A minibinder against a heme/steroid binding protein from Arcicella

The binder covers a surface of the Arcicella heme/steroid binding protein that is made mostly of loops, with a small contribution from a helix. Histidines, a tyrosine and a proline offer rings to pack against, among acidic and basic side chains and backbone groups free to form hydrogen bonds.

Target sequence: MLKKYSKSQLSLRNGQDRDEIWVAYKGHIYDVTHSRLWRNGKHYEHWAGQDLTDELKDAPHTDKVFEKFVVVGELV

Starting binder, 75 residues: SSRLYREFIERIAREALEELRERGLGVGDSVDVYARDSNGDLLRRHVVRLSERTFKVTTYDPDNQDLEESIITLN

Predicted starting complex, target first:
Amino acid sequence: MLKKYSKSQLSLRNGQDRDEIWVAYKGHIYDVTHSRLWRNGKHYEHWAGQDLTDELKDAPHTDKVFEKFVVVGELV
Amino acid sequence: SSRLYREFIERIAREALEELRERGLGVGDSVDVYARDSNGDLLRRHVVRLSERTFKVTTYDPDNQDLEESIITLN
């Protein structure tokens, strides 16, 4: 059973308000804290601490975009 | 919207296409393109031409760990 986090709790994990860098995608929250691509809480126009599900619909990424990251919980 | 990221990957694929053509290479072949990511790190992209207009772009860190994979179709 995965821990549940609110949008407010997620929003603090942006590498700026707190050191953790988390991104939500399709209901799951991924820990991208140690990713070179997400360093400083940002990947191109995409900011960490947010639900990026709608934002990434037109992205060229494969279905495996967050597969390498640990799931820390679910977004409620 | 992922417009900035998509446009970046499109530019990588276009450079790869130009290089493939200059070298007389085609569908099924690949090249490396180096470009800075949005955080300023110069990273290697391995670009495989999958079809006439479709490319797979894999970004590697300096230790050759696979960081990100994209598939892009050029117009």

The binder meets this surface through its N-terminus, first helix, second and fourth strands, and nearby loops. Every structure and binding outcome here comes from computation, and none from experiment. Each variant is compared with the parent sequence, meaning the best design so far.

1. With I9K, in the first helix, predicted binding is sharply reduced. Binder Ile9 rests against target Pro60, whereas the lysine variant cannot be placed reliably on the target. A charged side chain is probably a poor substitute for a hydrocarbon beside the proline ring. Ile9 stays.

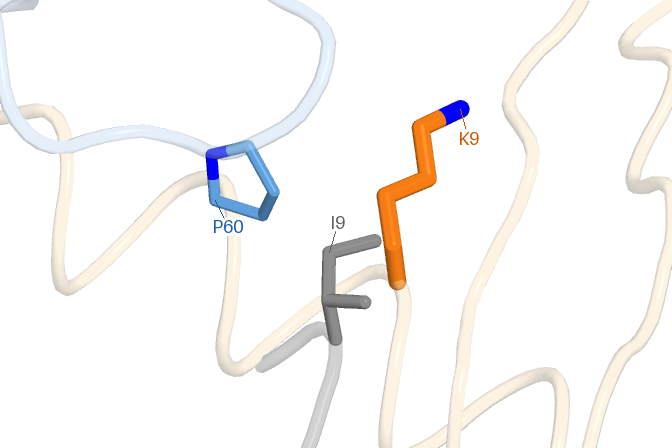
The I9K swap beside target Pro60, with the old side chain in gray, the new one in orange and target residues in blue. Dashes in these pictures mark polar contacts in a single prediction; a bond that most other predictions lack is treated as absent in the text.

2. F8I/E68K changes the first helix and fourth strand, and the modelled interaction gets much weaker. In the parent sequence, Phe8 lies against target Tyr44, while Glu68 touches target Leu37 and hydrogen-bonds to His43. The variant has no dependable binding geometry. Either the lost aromatic ring or the reversed charge could be responsible, and neither swap is kept.

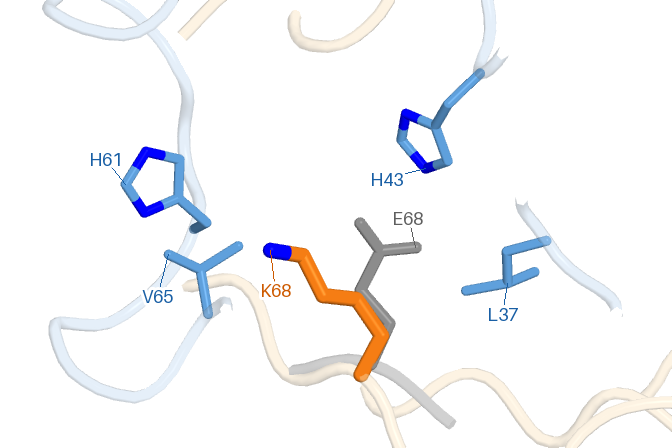
E68K laid onto the earlier design's pose, with target Leu37, His43, His61 and Val65.

3. L4I/P62D, in the first helix and a loop, is predicted to strengthen binding. Ile4 preserves the leucine's packing and backbone hydrogen bond with target Glu45 and also reaches Tyr44. Asp62 forms a salt bridge with target Arg36, against which the proline only packed. Both changes are chemically plausible gains, but their contributions cannot be separated. This variant becomes the parent sequence.

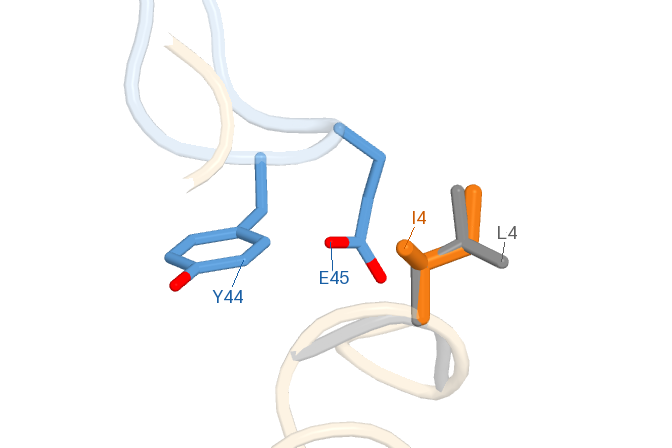
The L4I swap with target Tyr44 and Glu45.

4. Y5W enlarges an aromatic side chain in the first helix, and predicted binding is improved. Binder Tyr5 contacts target His43, Tyr44 and Pro60. Tryptophan retains these partners and the backbone hydrogen bond to Glu45, and extends to target His46, Leu56, Ala59 and His61. The broader indole seems to fill the space between these residues more completely, outweighing losses elsewhere that include the contact of binder Ile4 with target Tyr44. Trp5 is carried forward.

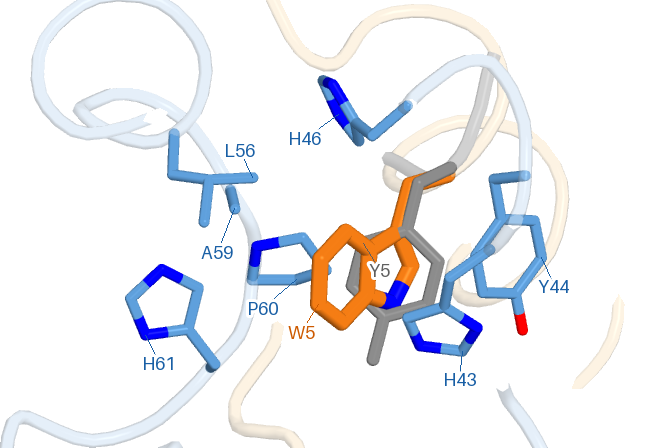
The Y5W swap among target His43, Tyr44, His46, Leu56, Ala59, Pro60 and His61.

5. S70Q, in the fourth strand, is expected to hurt badly. Serine sits against target Pro60, and glutamine touches His61 as well. A longer polar side chain may be hard to accommodate here, although the contacts do not explain so large a loss. Ser70 is retained.

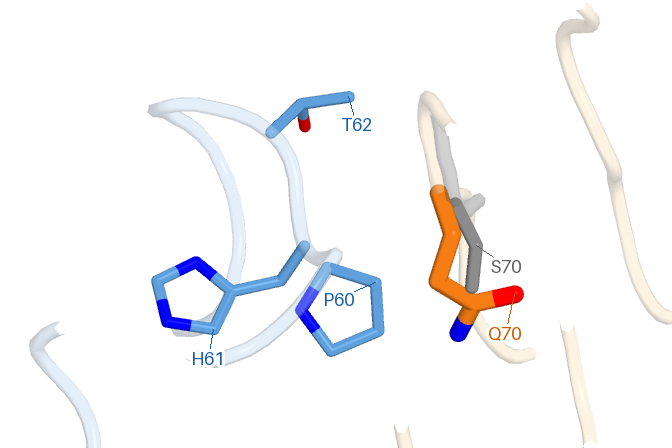
The S70Q swap with target Pro60, His61 and Thr62.

6. With R45Y, in the second strand, the modelled interaction gets stronger. Both the arginine and the tyrosine only graze target Tyr44, so the benefit may be indirect. In the nearby binder loop, Ser38 gains packing and a hydrogen bond with Tyr44, and Asn39 bonds to the backbone of target Arg39. The new ring may help position that loop. Tyr45 joins the parent sequence.

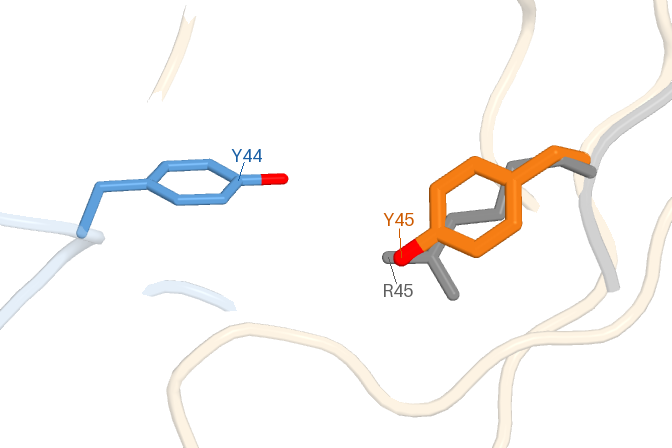
The R45Y swap near target Tyr44.

7. R3K/E69N, in the first helix and fourth strand, leaves predicted binding essentially unchanged. Lys3 conserves both the positive charge and the backbone hydrogen bond to target Glu45. Asn69 loses the packing and backbone pairing that glutamate has with target Thr62, while neighbouring binder Glu68 gains packing against target His43. These shifts may be minor or may cancel, and the swaps are not adopted.

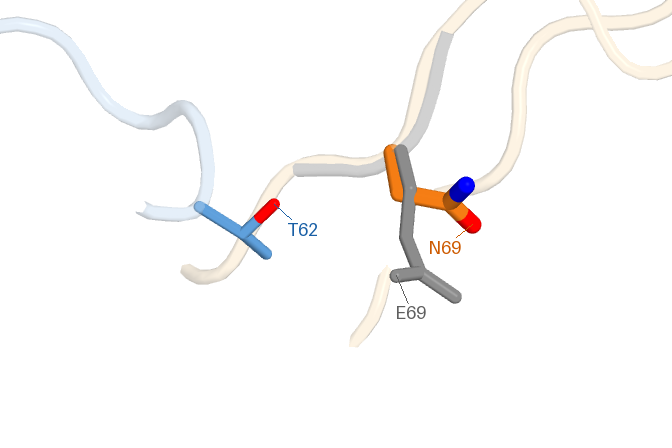
The E69N swap beside target Thr62.

8. R21E reverses a charge farther along the first helix and is expected neither to help nor to hurt. Neither side chain makes lasting contact with the target, which probably accounts for the indifference. Arg21 remains.

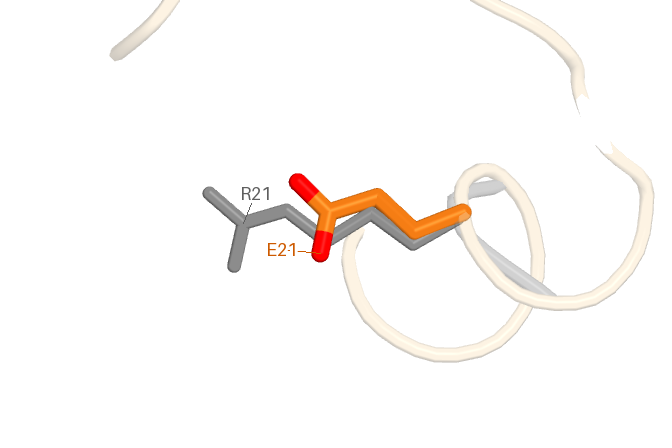
The R21E swap, with no target residue close enough to draw.

9. I4L/W5Y restores two starting residues in the first helix and is predicted to weaken binding greatly. Position 4 keeps the same contacts with target Glu45, but Tyr5 no longer reaches target His46, Leu56 or His61. Binder Ser1 also loses its backbone bond to target Glu55. Since variant 4 isolates the benefit of tryptophan, the smaller ring is the likelier cause, though leucine may contribute. The parent sequence stands.

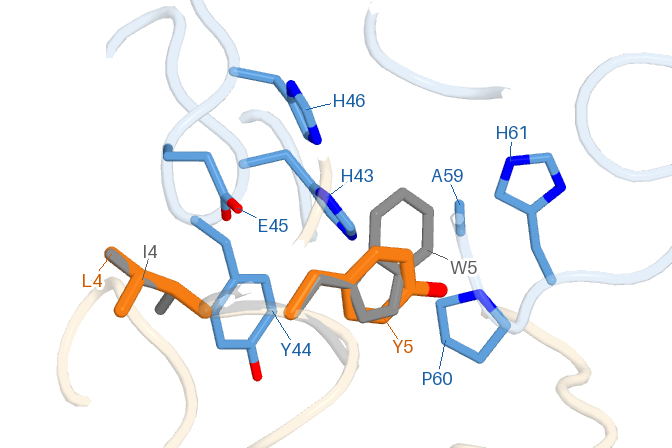
The I4L/W5Y swaps with target His43, Tyr44, Glu45, His46, Ala59, Pro60 and His61.

10. D41P puts proline in the second strand, and predicted binding is reduced. The aspartate's salt bridge to target Arg39 disappears, leaving proline in only marginal contact with Arg36 and Arg39. Binder Ser38 also lets go of target Tyr44, and binder Asn39 of the target Leu37 backbone. Both the missing charge and proline's constrained backbone may matter. Asp41 is kept.

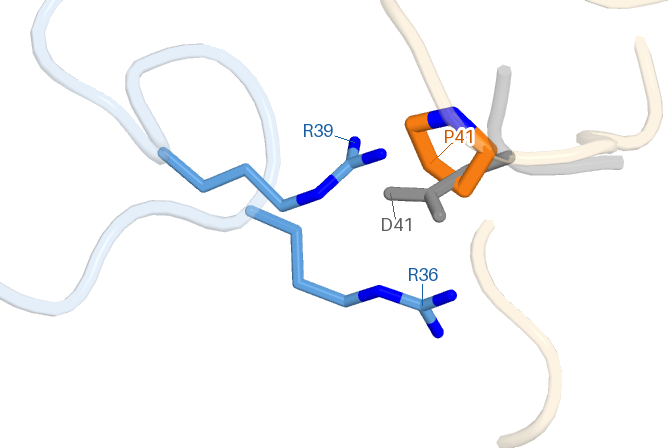
The D41P swap with target Arg36 and Arg39.

11. After the loop swap D66Q, the modelled interaction is about as strong as before. Either residue hydrogen-bonds to target Lys68 through the binder backbone, which suggests that the side chain matters little. Binder Asn39 loses some hydrogen bonding without evident cost. Asp66 stays.

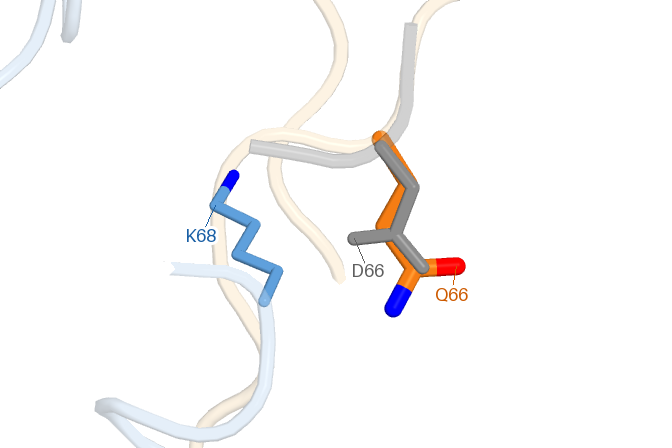
The D66Q swap beside target Lys68.

12. R3S, at the start of the first helix, is expected to hurt. Serine replaces the backbone hydrogen bond to target Glu45 with a side-chain one and touches Asp58. Meanwhile, binder Ser1 and Ser2 lose their bonds to the target Glu55 backbone, and Ser2 its bond to His46. As lysine is tolerated in variant 7, a long basic side chain may help seat the N-terminus on this acidic patch. Arg3 is retained.

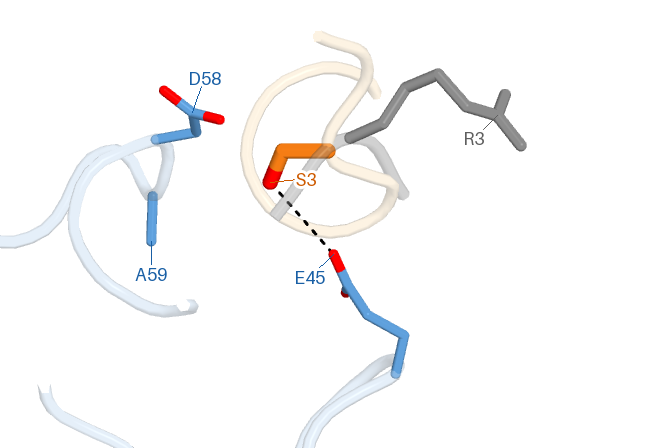
The R3S swap with target Glu45, Asp58 and Ala59.

13. With I71S, in the fourth strand, predicted binding holds roughly steady. Serine gives up the isoleucine's packing against target Thr62 but preserves the backbone pairing with Pro60. Hydrophobic bulk therefore appears dispensable here. The parent sequence keeps Ile71.

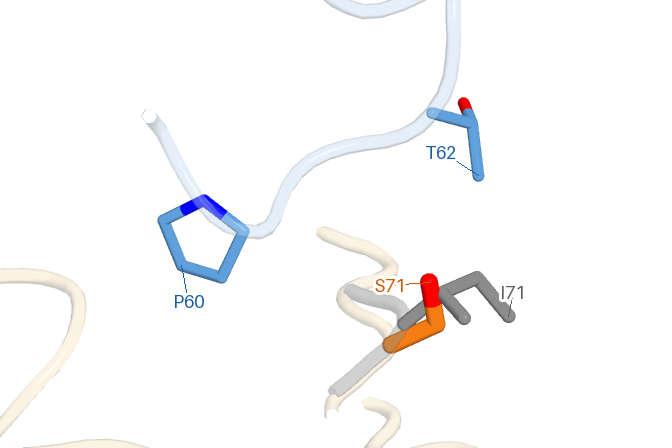
The I71S swap with target Pro60 and Thr62.

14. E69H, in the same strand, makes no appreciable difference to predicted binding. Like asparagine in variant 7, histidine loses the packing and backbone bond with target Thr62 and merely brushes that loop. Together, the two variants suggest that this contact contributes little or is easily offset. Glu69 remains.

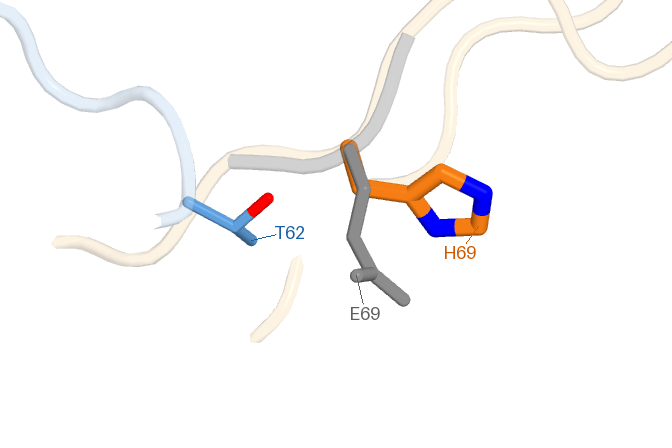
The E69H swap beside target Thr62.

15. D63R reverses a charge in a binder loop, and the modelled interaction stays much the same. Neither residue engages the target consistently, so the charge here seems unimportant. The swap is not carried forward.

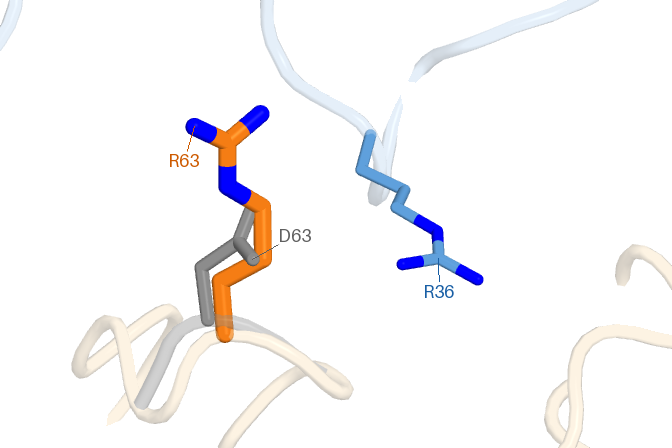
The D63R swap with target Arg36.

16. S1E/F8R, at the N-terminus and in the first helix, is predicted to weaken binding severely. Glu1 keeps the backbone bond to target Glu55 but brings a negative charge close to Asp58. Arg8 still contacts target Tyr44, though without the phenylalanine's ring, and binder Ser38 loses its hold on that tyrosine. Charge repulsion and poorer aromatic packing are both plausible, and this pair cannot distinguish them. Both swaps are dropped.

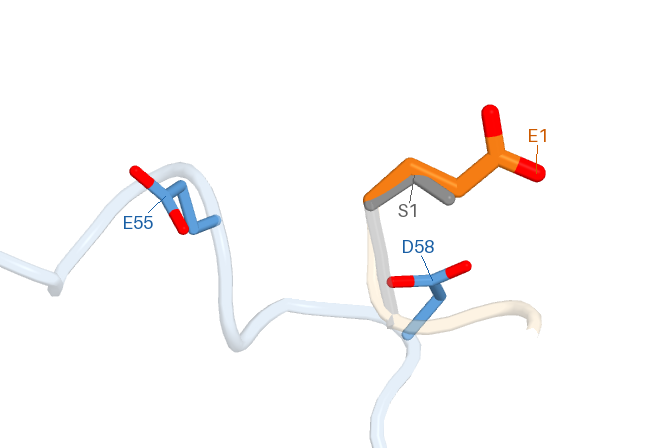
The S1E swap with target Glu55 and Asp58.

17. With S2D, just before the first helix, the modelled interaction gets far weaker. Serine hydrogen-bonds to target His46 and the Glu55 backbone while nestling against Asp58 and Ala59. Aspartate keeps that packing and the His46 bond but trades Glu55 for the backbone of Asp58 and Ala59. The salt bridge from binder Arg6 to target Asp58 is also lost. A carboxylate probably sits poorly so close to the target's acids. Ser2 stays.

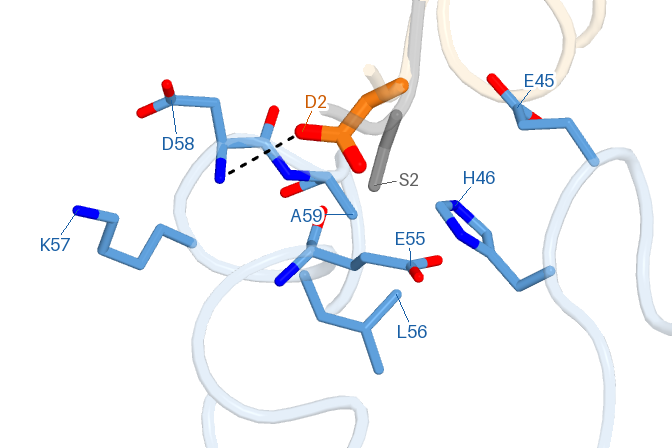
The S2D swap among target Glu45, His46, Glu55, Leu56, Lys57, Asp58 and Ala59.

The best design is variant 6, which carries L4I/Y5W/R45Y/P62D. Its predicted binding is far better than that of the starting binder, and its interface is modelled with confidence.

Final sequence: SSRIWREFIERIAREALEELRERGLGVGDSVDVYARDSNGDLLRYHVVRLSERTFKVTTYDDDNQDLEESIITLN

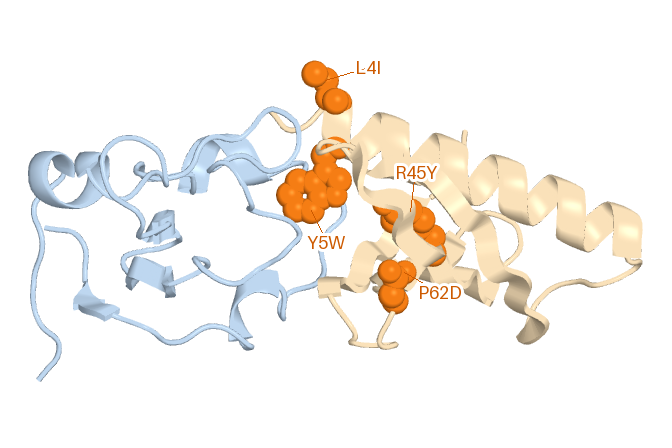
The whole final complex, with the target in pale blue, the binder in pale orange and the side chains that differ from the start as orange spheres.

The predictions favor a binder anchored by its N-terminus and first helix. Position 5 does better with tryptophan than with tyrosine, spanning the target loops around His43 and Pro60. Beside it, nonpolar Ile9 covers target Pro60 and Phe8 covers Tyr44, although Phe8 is only ever changed alongside another residue. A small, neutral hydrogen-bonding residue suits position 2, and a long basic one suits position 3.

Around this anchor, the models favor acidic Asp41 facing target Arg39, small Ser70 against target Pro60, and Tyr45, perhaps as support for the neighbouring binder loop. Ile4 and Asp62 are favored only as a pair, and the contacts they first add do not persist in the final model. Binder positions 21, 63, 66, 69 and 71 tolerate the swaps tried. The changes to avoid, by these predictions, are new negative charge at the N-terminus near target Glu55 and Asp58, serine at position 3, lysine at 9, proline at 41, glutamine at 70, and the F8I/E68K pair.